Side-chain choices in a minibinder against an SGNH hydrolase-type esterase

The target is an SGNH hydrolase-type esterase domain-containing protein from Erysipelotrichaceae, and the sequence used here may be a single domain of it. The binding site consists mostly of loops, with a small helical portion.

Target sequence: MIQKKRILCYGDSNTWGFSPYDGHRQARRWTRLLNLDQTEIIEEGLNSRTAIGYDIFQPHKCGYPDFIRALQTHSPLDLVIVMLGTNDLKTCYHYPAVQIANGLRAFVREFLNPTLWESSSMPQLMIVAPILLGEQIPVLGGVAAGFNEYSFEQSKLLSSEIQNAIAPYPVHFFDASTIAFASEADGLHMDEENHQKLAFALRKAILDILPE

The binder is a 68-residue minibinder that faces the site with its first and second helices.

Starting binder sequence: SDDPVFNIQLEILFREAEHYLELARATTGERRAFFLRMMSEYLGLLARAPELEGNPRLRRLQAQRAEF

The two are predicted to dock like this:
């Protein structure tokens, strides 16, 4: 009997599937649209999750200290996909893109620690640079109260900074910012069409890593 | 609180609640309902802070939310 492959999708509201129109969880979200044979998709999307940003009012939303918990909870795994960094752009953190990218490097370094994988094989890891913030962020409108023009400008640097930060490590990089876009309704969340675009492109990248 | 990180994050929660109130006032129907739900989420976070018991800014926002 062939065992199913197990892919952990660790992310934020654009992984959870938050609708930019009414905030419900979209049934047609990218994790549900991958259409991969003999594969279990394990969803760990959490609204507002950051890579390293620490929210005093919601400490459980910080990804970095929770990442190892998620890996151990869902082990054994074949592939882990991390798409984070968007919420780290919030004004309360005021991070330049390079600092967020260094945070994702820390995820990679924690992942590659061999003591984490003593009981099971180390999975493959893919770091996904998130979509850009929309142009609505610098102007009034939408649900942009926690982001500003600095956030928007830094979002444009995030893909290259993440790629540079993780380049020395034996992990995969995927750039969602060239594939899918934020809805003009809030400048932050993907609509169903963009979830589908992202899923289609990610499916191809996943099959390169985990051939059937 | 004398913690500047706490005060910055608190101010952002207030601004987010106020932003969604503005959006709700500017819209109707299901868009308004969505913005009011978002406002209520931020008010819920603020309400759990014991430092804000009796806070007039929070009370005003709660009253404004209840008008809908």
């Amino acid at each position: 009997m062939i065992q199913k492959k197990r892919i952990l999708c660790y992310g934020d509201s654009n992984t959870w599937g938050f609708s930019p129109y009414d905030g419900h969880r979209q049934a047609r979200r990218w994790t549900r649209l991958l259409n991969l044979d003999q594969t279990e998709i394990i969803e760990e999307g959490l609204n507002s999750r950051t890579a390293i940003g620490y929210d005093i009012f919601q400490p459980h939303k910080c990804g970095y200290p929770d990442f190892i918990r998620a890996l151990q909870t869902h082990s054994p795994l074949d592939l882990v996909i991390v798409m984070l960094g968007t919420n780290d752009l919030k004004t309360c953190y005021h991070y330049p893109a390079v600092q967020i990218a260094n945070g994702l490097r820390a995820f990679v370094r924690e992942f590659l620690n061999p003591t984490l994988w003593e009981s099971s094989s180390m999975p493959q890891l893919m770091i996904v640079a998130p979509i850009l913030l929309g142009e609505q962020i610098p102007v009034l409108g939408g649900v942009a109260a926690g982001f500003n023009e600095y956030s928007f400008e830094q979002s444009k640097l995030l893909s290259s900074e993440i790629q540079n930060a993780i380049a020395p490590y034996p992990v995969h990089f995927f750039d969602a910012s060239t594939i899918a876009f934020a809805s003009e309704a809030d400048g932050l969340h993907m609509d169903e069409e963009n979830h589908q675009k992202l899923a289609f492109a990610l499916r191809k990248a996943i099959l390169d890593i985990l051939p059937e | 609180s004398d913690d500047p990180v706490f005060n910055i994050q608190l101010e952002i929660l207030f601004r987010e609640a106020e932003h969604y109130l503005e959006l709700a006032r500017a819209t109707t129907g299901e868009r308004r309902a969505f913005f009011l739900r978002m406002m209520s989420e931020y008010l819920g976070l603020l309400a759990r802070a014991p430092e804000l018991e009796g806070n007039p800014r929070l009370r005003r926002l709660q009253a404004q939310r209840a008008e809908f």

On the target, the site takes in the loop residues F18 and P20 to G23, the loop from Y54 to Q58, the loop residues G142, V143, A145 and G146, and the helical residues C92 and Y93. All structures and binding effects here are computed predictions, with no experimental measurement behind them. Each trial makes one mutation in the parent sequence, meaning the best binder design so far, and is judged against it.

Problem: In trial 1, how does Y20Q, in the binder's first helix, affect predicted binding?

Solution: The variant is predicted to bind worse. Binder Y20 only grazes target V143, and with glutamine there the complex cannot be modelled reliably. So light a contact does not readily explain the loss.

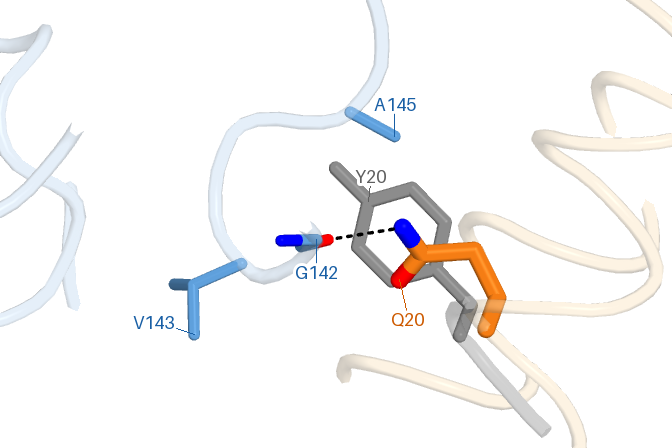
Y20Q beside target G142, V143 and A145, with the old side chain in gray, the new one in orange and target residues in blue. Here and below, any dashes link polar atoms that lie close in one sampled model; the text goes by what most predictions agree on, which may be fewer bonds.

Problem: Trial 2 puts a positive charge in the first helix with Q9R. What happens?

Solution: Predicted affinity decreases sharply. Binder Q9 hydrogen-bonds to the backbone of target Y54 and I56 and lies against I56 and F57. The variant's placement is uncertain, but the longer, charged arginine plausibly cannot reproduce the fit of a neutral amide.

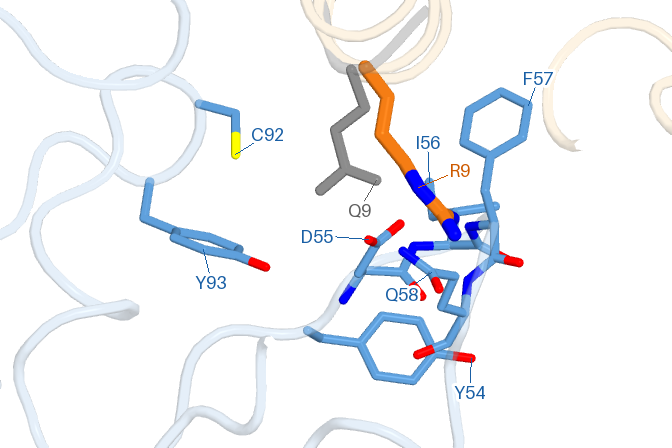
Q9R laid onto the parent's pose, with target Y54 to Q58, C92 and Y93.

Problem: How does V5F, near the start of the first helix, fare in trial 3?

Solution: It underperforms in silico by a wide margin. Binder V5 rests against target I56, whereas the variant yields no trustworthy bound arrangement. A phenyl ring may be too bulky for the space that valine occupies.

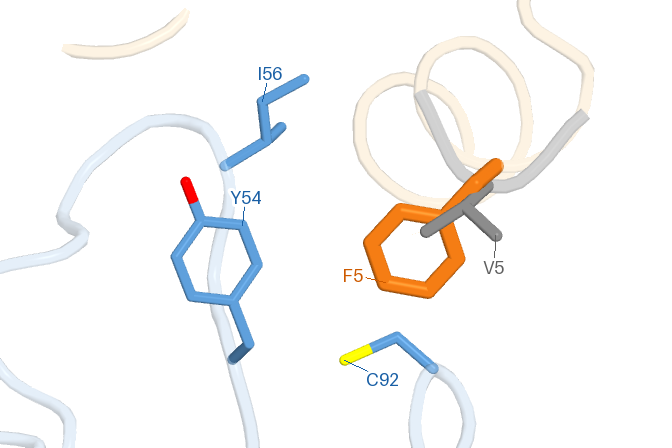
V5F with target Y54, I56 and C92.

Problem: Trial 4 exchanges one ring for another in the first helix. What is expected of H19F?

Solution: The variant is expected to be a much weaker binder. Binder H19 hydrogen-bonds to the backbone of target G142 and contacts V143 and A145. Phenylalanine is somewhat larger and its side chain cannot form that bond, though with no dependable model of the complex the cause stays tentative.

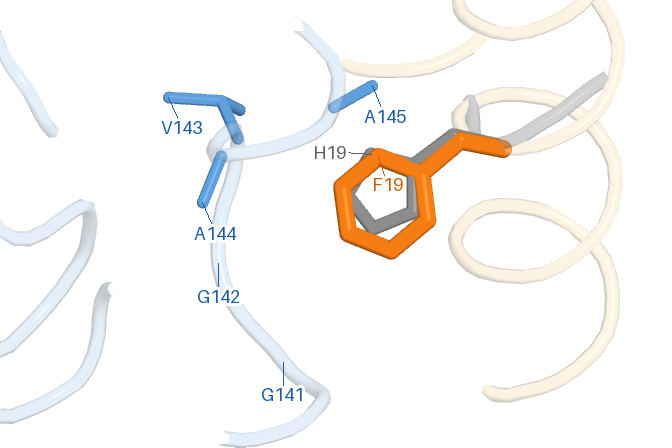
H19F overlaid on the parent's pose, beside target G141 to A145.

Problem: Trial 5 tries H19S at the same position. How does it compare with the parent sequence?

Solution: H19S is predicted to bind better and is carried forward. Serine gives up histidine's hydrogen bond and its contacts with target V143 and A145, settling against G141 and G142. Together with H19F, this suggests that a small residue suits these glycines, whose lack of side chains allows a close approach.

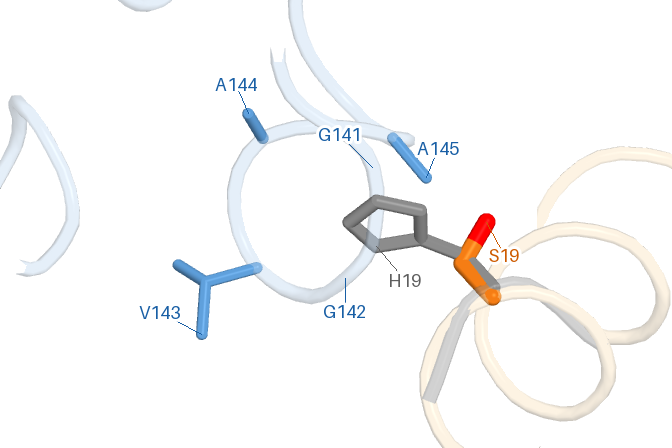
H19S beside target G141 to A145.

Problem: In trial 6, L10A shortens a nonpolar side chain in the first helix. What follows?

Solution: Predicted affinity increases greatly, and L10A joins H19S in the parent sequence. Both leucine and alanine contact target F57, so the partner is unchanged. One reading is that leucine crowds the ring, while a methyl group lets it sit comfortably against the helix.

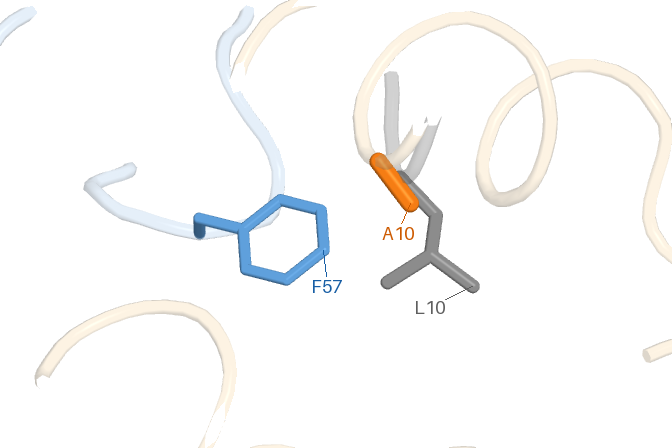
L10A next to target F57.

Problem: Trial 7 adds a hydroxyl at that position with A10S. What is its effect?

Solution: The mutation is predicted to be strongly deleterious, so A10 stays. Serine still touches target F57, but a hydroxyl is costly to bury against a nonpolar ring, and serine favors helices less than alanine does. The position appears to need a side chain that is both small and nonpolar.

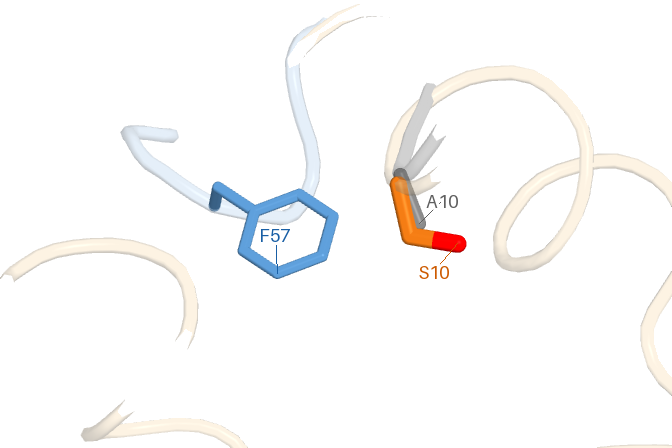
A10S next to target F57.

Problem: What does I12S, a nonpolar-to-polar mutation in the first helix, do in trial 8?

Solution: It outperforms the parent sequence in silico and is kept alongside H19S and L10A. Binder I12 sits against target C92, which serine only brushes, and binder Q9 also loses its contact with C92. These reduced contacts do not explain the gain, although relief of crowding is possible.

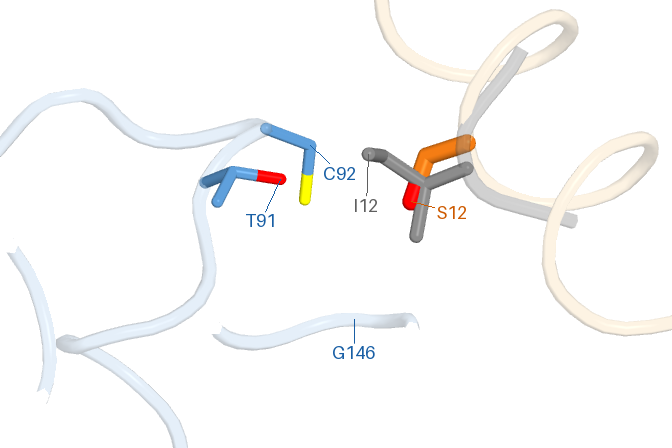
I12S with target T91, C92 and G146.

Problem: Trial 9 introduces Q9K in the first helix. Does predicted affinity change?

Solution: Predicted affinity decreases. Lysine forms a salt bridge with target D55 and touches I56, F57 and C92, while binder S12 and L46 gain contact with target C92 and F57, respectively. However, glutamine's hydrogen bonds to the Y54 and I56 backbone disappear, and they seem to be worth more than the added contacts.

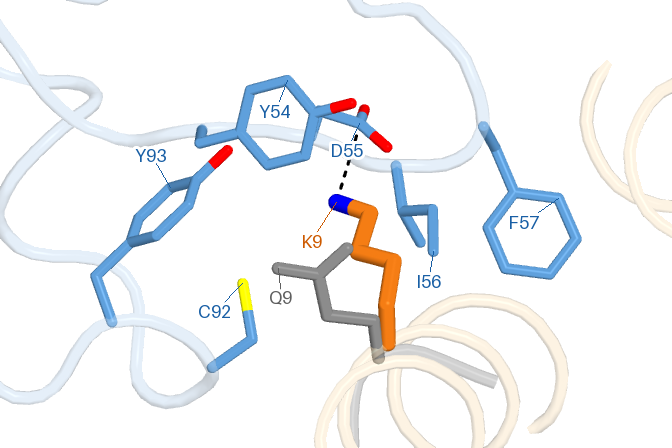
Q9K among target Y54 to F57, C92 and Y93.

Problem: Trial 10 moves to the binder's second helix. How does F34N perform?

Solution: F34N underperforms in silico. The ring of binder F34 spans target F18, Y21, D22 and G23, whereas asparagine reaches only D22. Binder E16 loses its contact with target A145 and its bond to G146, and binder R37 loses its bond to D22. A new hydrogen bond from binder S19 to target G142 and a contact from binder F35 to D22 apparently do not compensate.

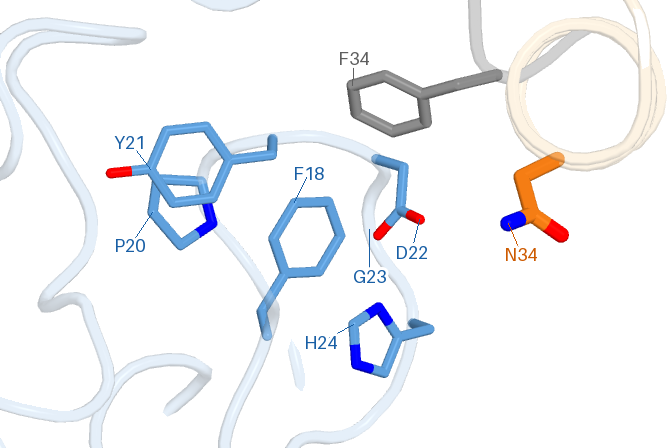
F34N with target F18 and P20 to H24.

Problem: In trial 11, R37K swaps one positive residue for another in the second helix. What is the result?

Solution: The mutation is predicted to be neutral, and the parent sequence keeps R37. Arginine hydrogen-bonds to the backbone of target D22, while lysine merely skims D22 and G23. That bond therefore seems to add little, perhaps because water can take its place.

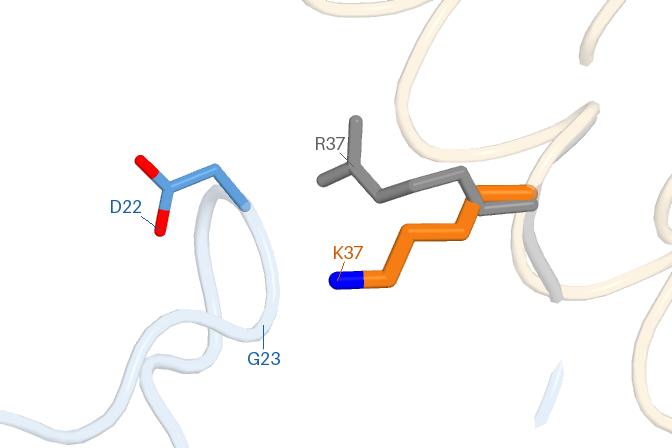
R37K near target D22 and G23.

Problem: Trial 12 adds a hydroxyl to a ring in the second helix. How does F35Y fare?

Solution: Predicted affinity is about the same, so F35 is retained. Binder F35 contacts target V143, and tyrosine has no lasting contact with the target. This suggests that the V143 contact is a minor one for this position.

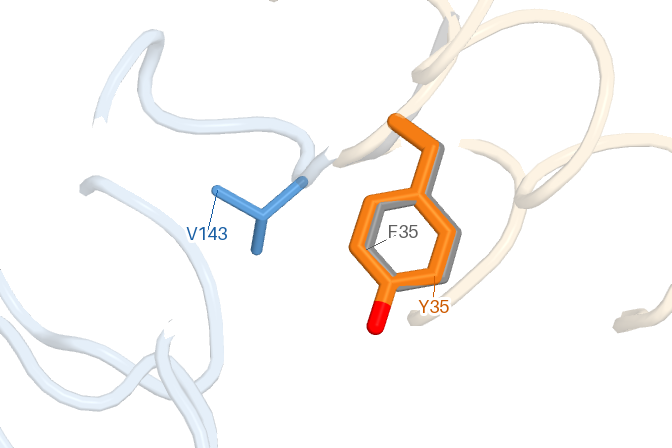
F35Y near target V143.

Problem: What is expected of L46Y, further along the second helix, in trial 13?

Solution: A weaker binder is expected. Binder L46 has a glancing contact with target F57, and tyrosine finds no consistent partner. Elsewhere, binder S19, Y20 and L23 gain interactions around target G141 and G142, while binder E16 loses its bond to G146. The larger residue may shift how the binder sits, but the local contacts leave the cause unclear.

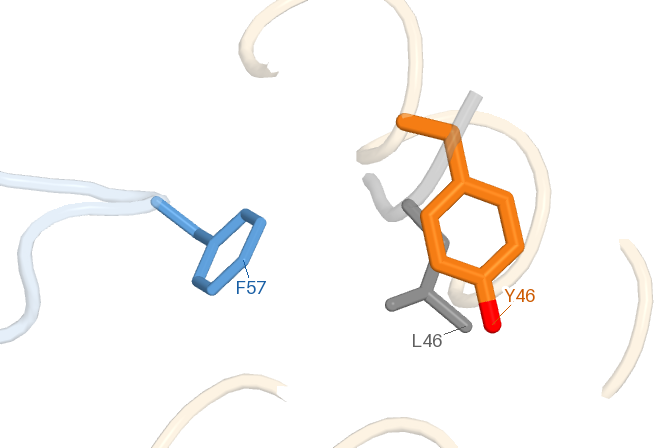
L46Y near target F57.

Problem: Trial 14 places an aromatic residue in the first helix with Q9Y. How does it compare?

Solution: Q9Y is predicted to bind worse. Tyrosine keeps the hydrogen bond to the backbone of target Y54 and spreads over D55, I56, F57, C92 and Y93, and binder A49 now reaches F57. The bond to the I56 backbone is lost. Since arginine and lysine also fall short, the likely requirement is glutamine's compact amide, which can both donate and accept hydrogen bonds.

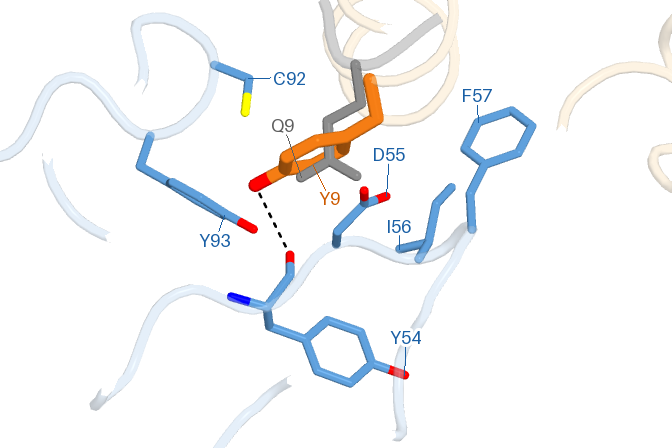
Q9Y among target Y54 to F57, C92 and Y93.

Problem: In trial 15, F6V replaces a ring in the first helix with a branched side chain. What happens?

Solution: The mutation is predicted to be deleterious. Binder F6 covers target I56 and F57, but valine reaches only I56. Binder Q9 gains contact with target D55, binder S19 and Y20 gain interactions with G142, and binder E16 loses its bond to G146. Reduced coverage of F57 is a plausible cause.

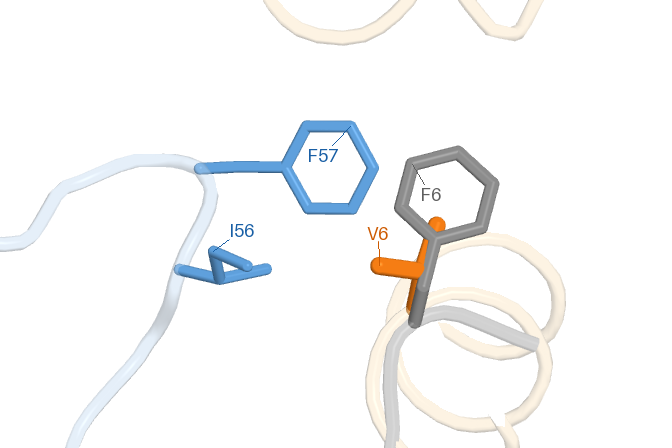
F6V beside target I56 and F57.

Problem: Trial 16 tests a flexible nonpolar residue in the second helix. What does F34M do?

Solution: It underperforms the parent sequence in silico. Methionine touches target F18, Y21, D22 and G23, just as phenylalanine does, although binder R31 loses its hydrogen bond to the Y21 backbone. A flat, rigid ring probably fits this loop more closely than a flexible chain with the same neighbors.

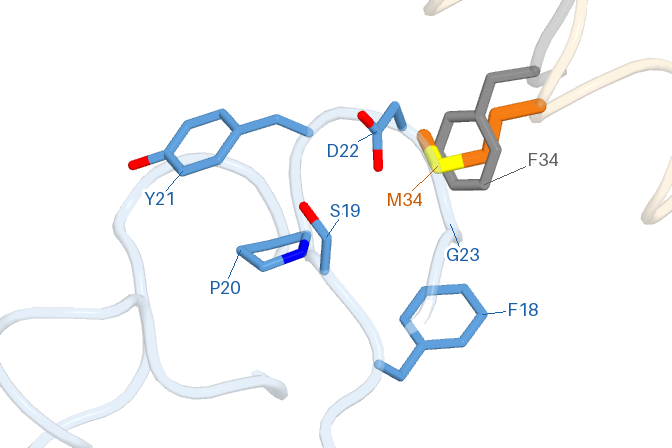
F34M with target F18 to G23.

Problem: How does L13D, which puts a negative charge in the first helix, fare in trial 17?

Solution: It is predicted to bind far worse. Binder L13 lies against target F57, and the aspartate variant cannot be placed on the target with confidence. Trading a hydrophobic partner of the ring for a short, charged group is likely costly and may also destabilize the helix.

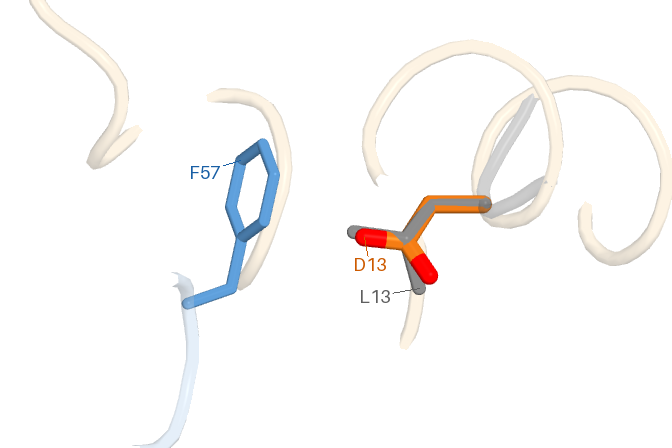
L13D superimposed on the parent's pose, next to target F57.

Problem: Trial 18 makes F34E in the second helix. What is the predicted effect?

Solution: Predicted affinity decreases steeply. Of phenylalanine's target partners, glutamate retains only D22, and binder R37 loses its bond to that residue, while binder S19, Y20 and L23 gain interactions around target G141 and G142. Asparagine and methionine also lack the ring, so the larger penalty here may reflect a negative charge placed beside the acidic D22.

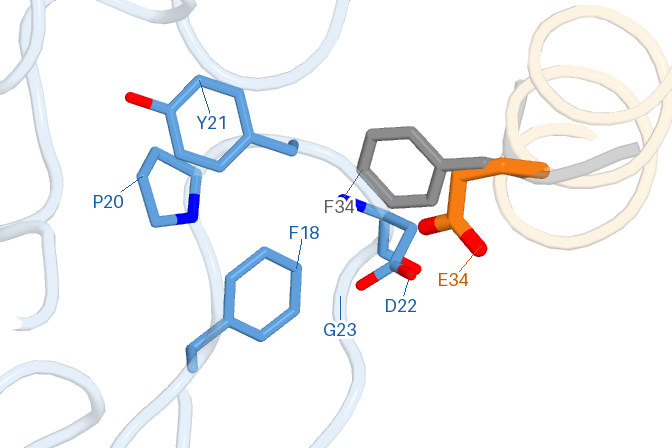
F34E with target F18 and P20 to G23.

The best design overall carries L10A, I12S and H19S. It is predicted to bind far better than the starting design, and its interface is modelled with confidence.

Final binder sequence: SDDPVFNIQAESLFREAESYLELARATTGERRAFFLRMMSEYLGLLARAPELEGNPRLRRLQAQRAEF

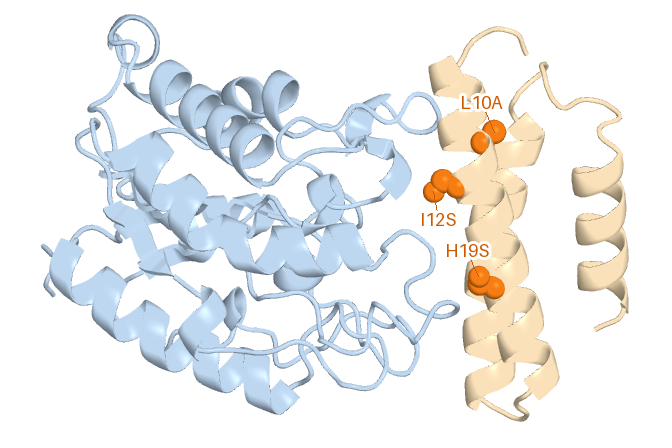
The whole final complex, with the target in pale blue, the binder in pale orange and the side chains that differ from the start as orange spheres.

The predictions favor a binder that gives target I56 and F57 a well-fitted nonpolar surface, with phenylalanine at binder position 6, alanine at 10 and leucine at 13. They also favor glutamine at 9, bonded to the backbone of target Y54 and I56, and phenylalanine at 34, laid across target F18 and Y21 to G23. Serine is preferred to the larger residues tried at binder position 12, near target C92, and at 19, against target G142. Binder positions 35 and 37 tolerate the conservative mutations tested.

The predictions disfavor negative charge at binder positions 13 and 34, a hydroxyl or a bulky chain at 10, aromatic rings at 5, 19 and 46, glutamine in place of Y20, and every replacement tried for Q9 and F34. At this site, predicted binding seems to depend more on the size and chemistry of each side chain than on how much of the target it touches.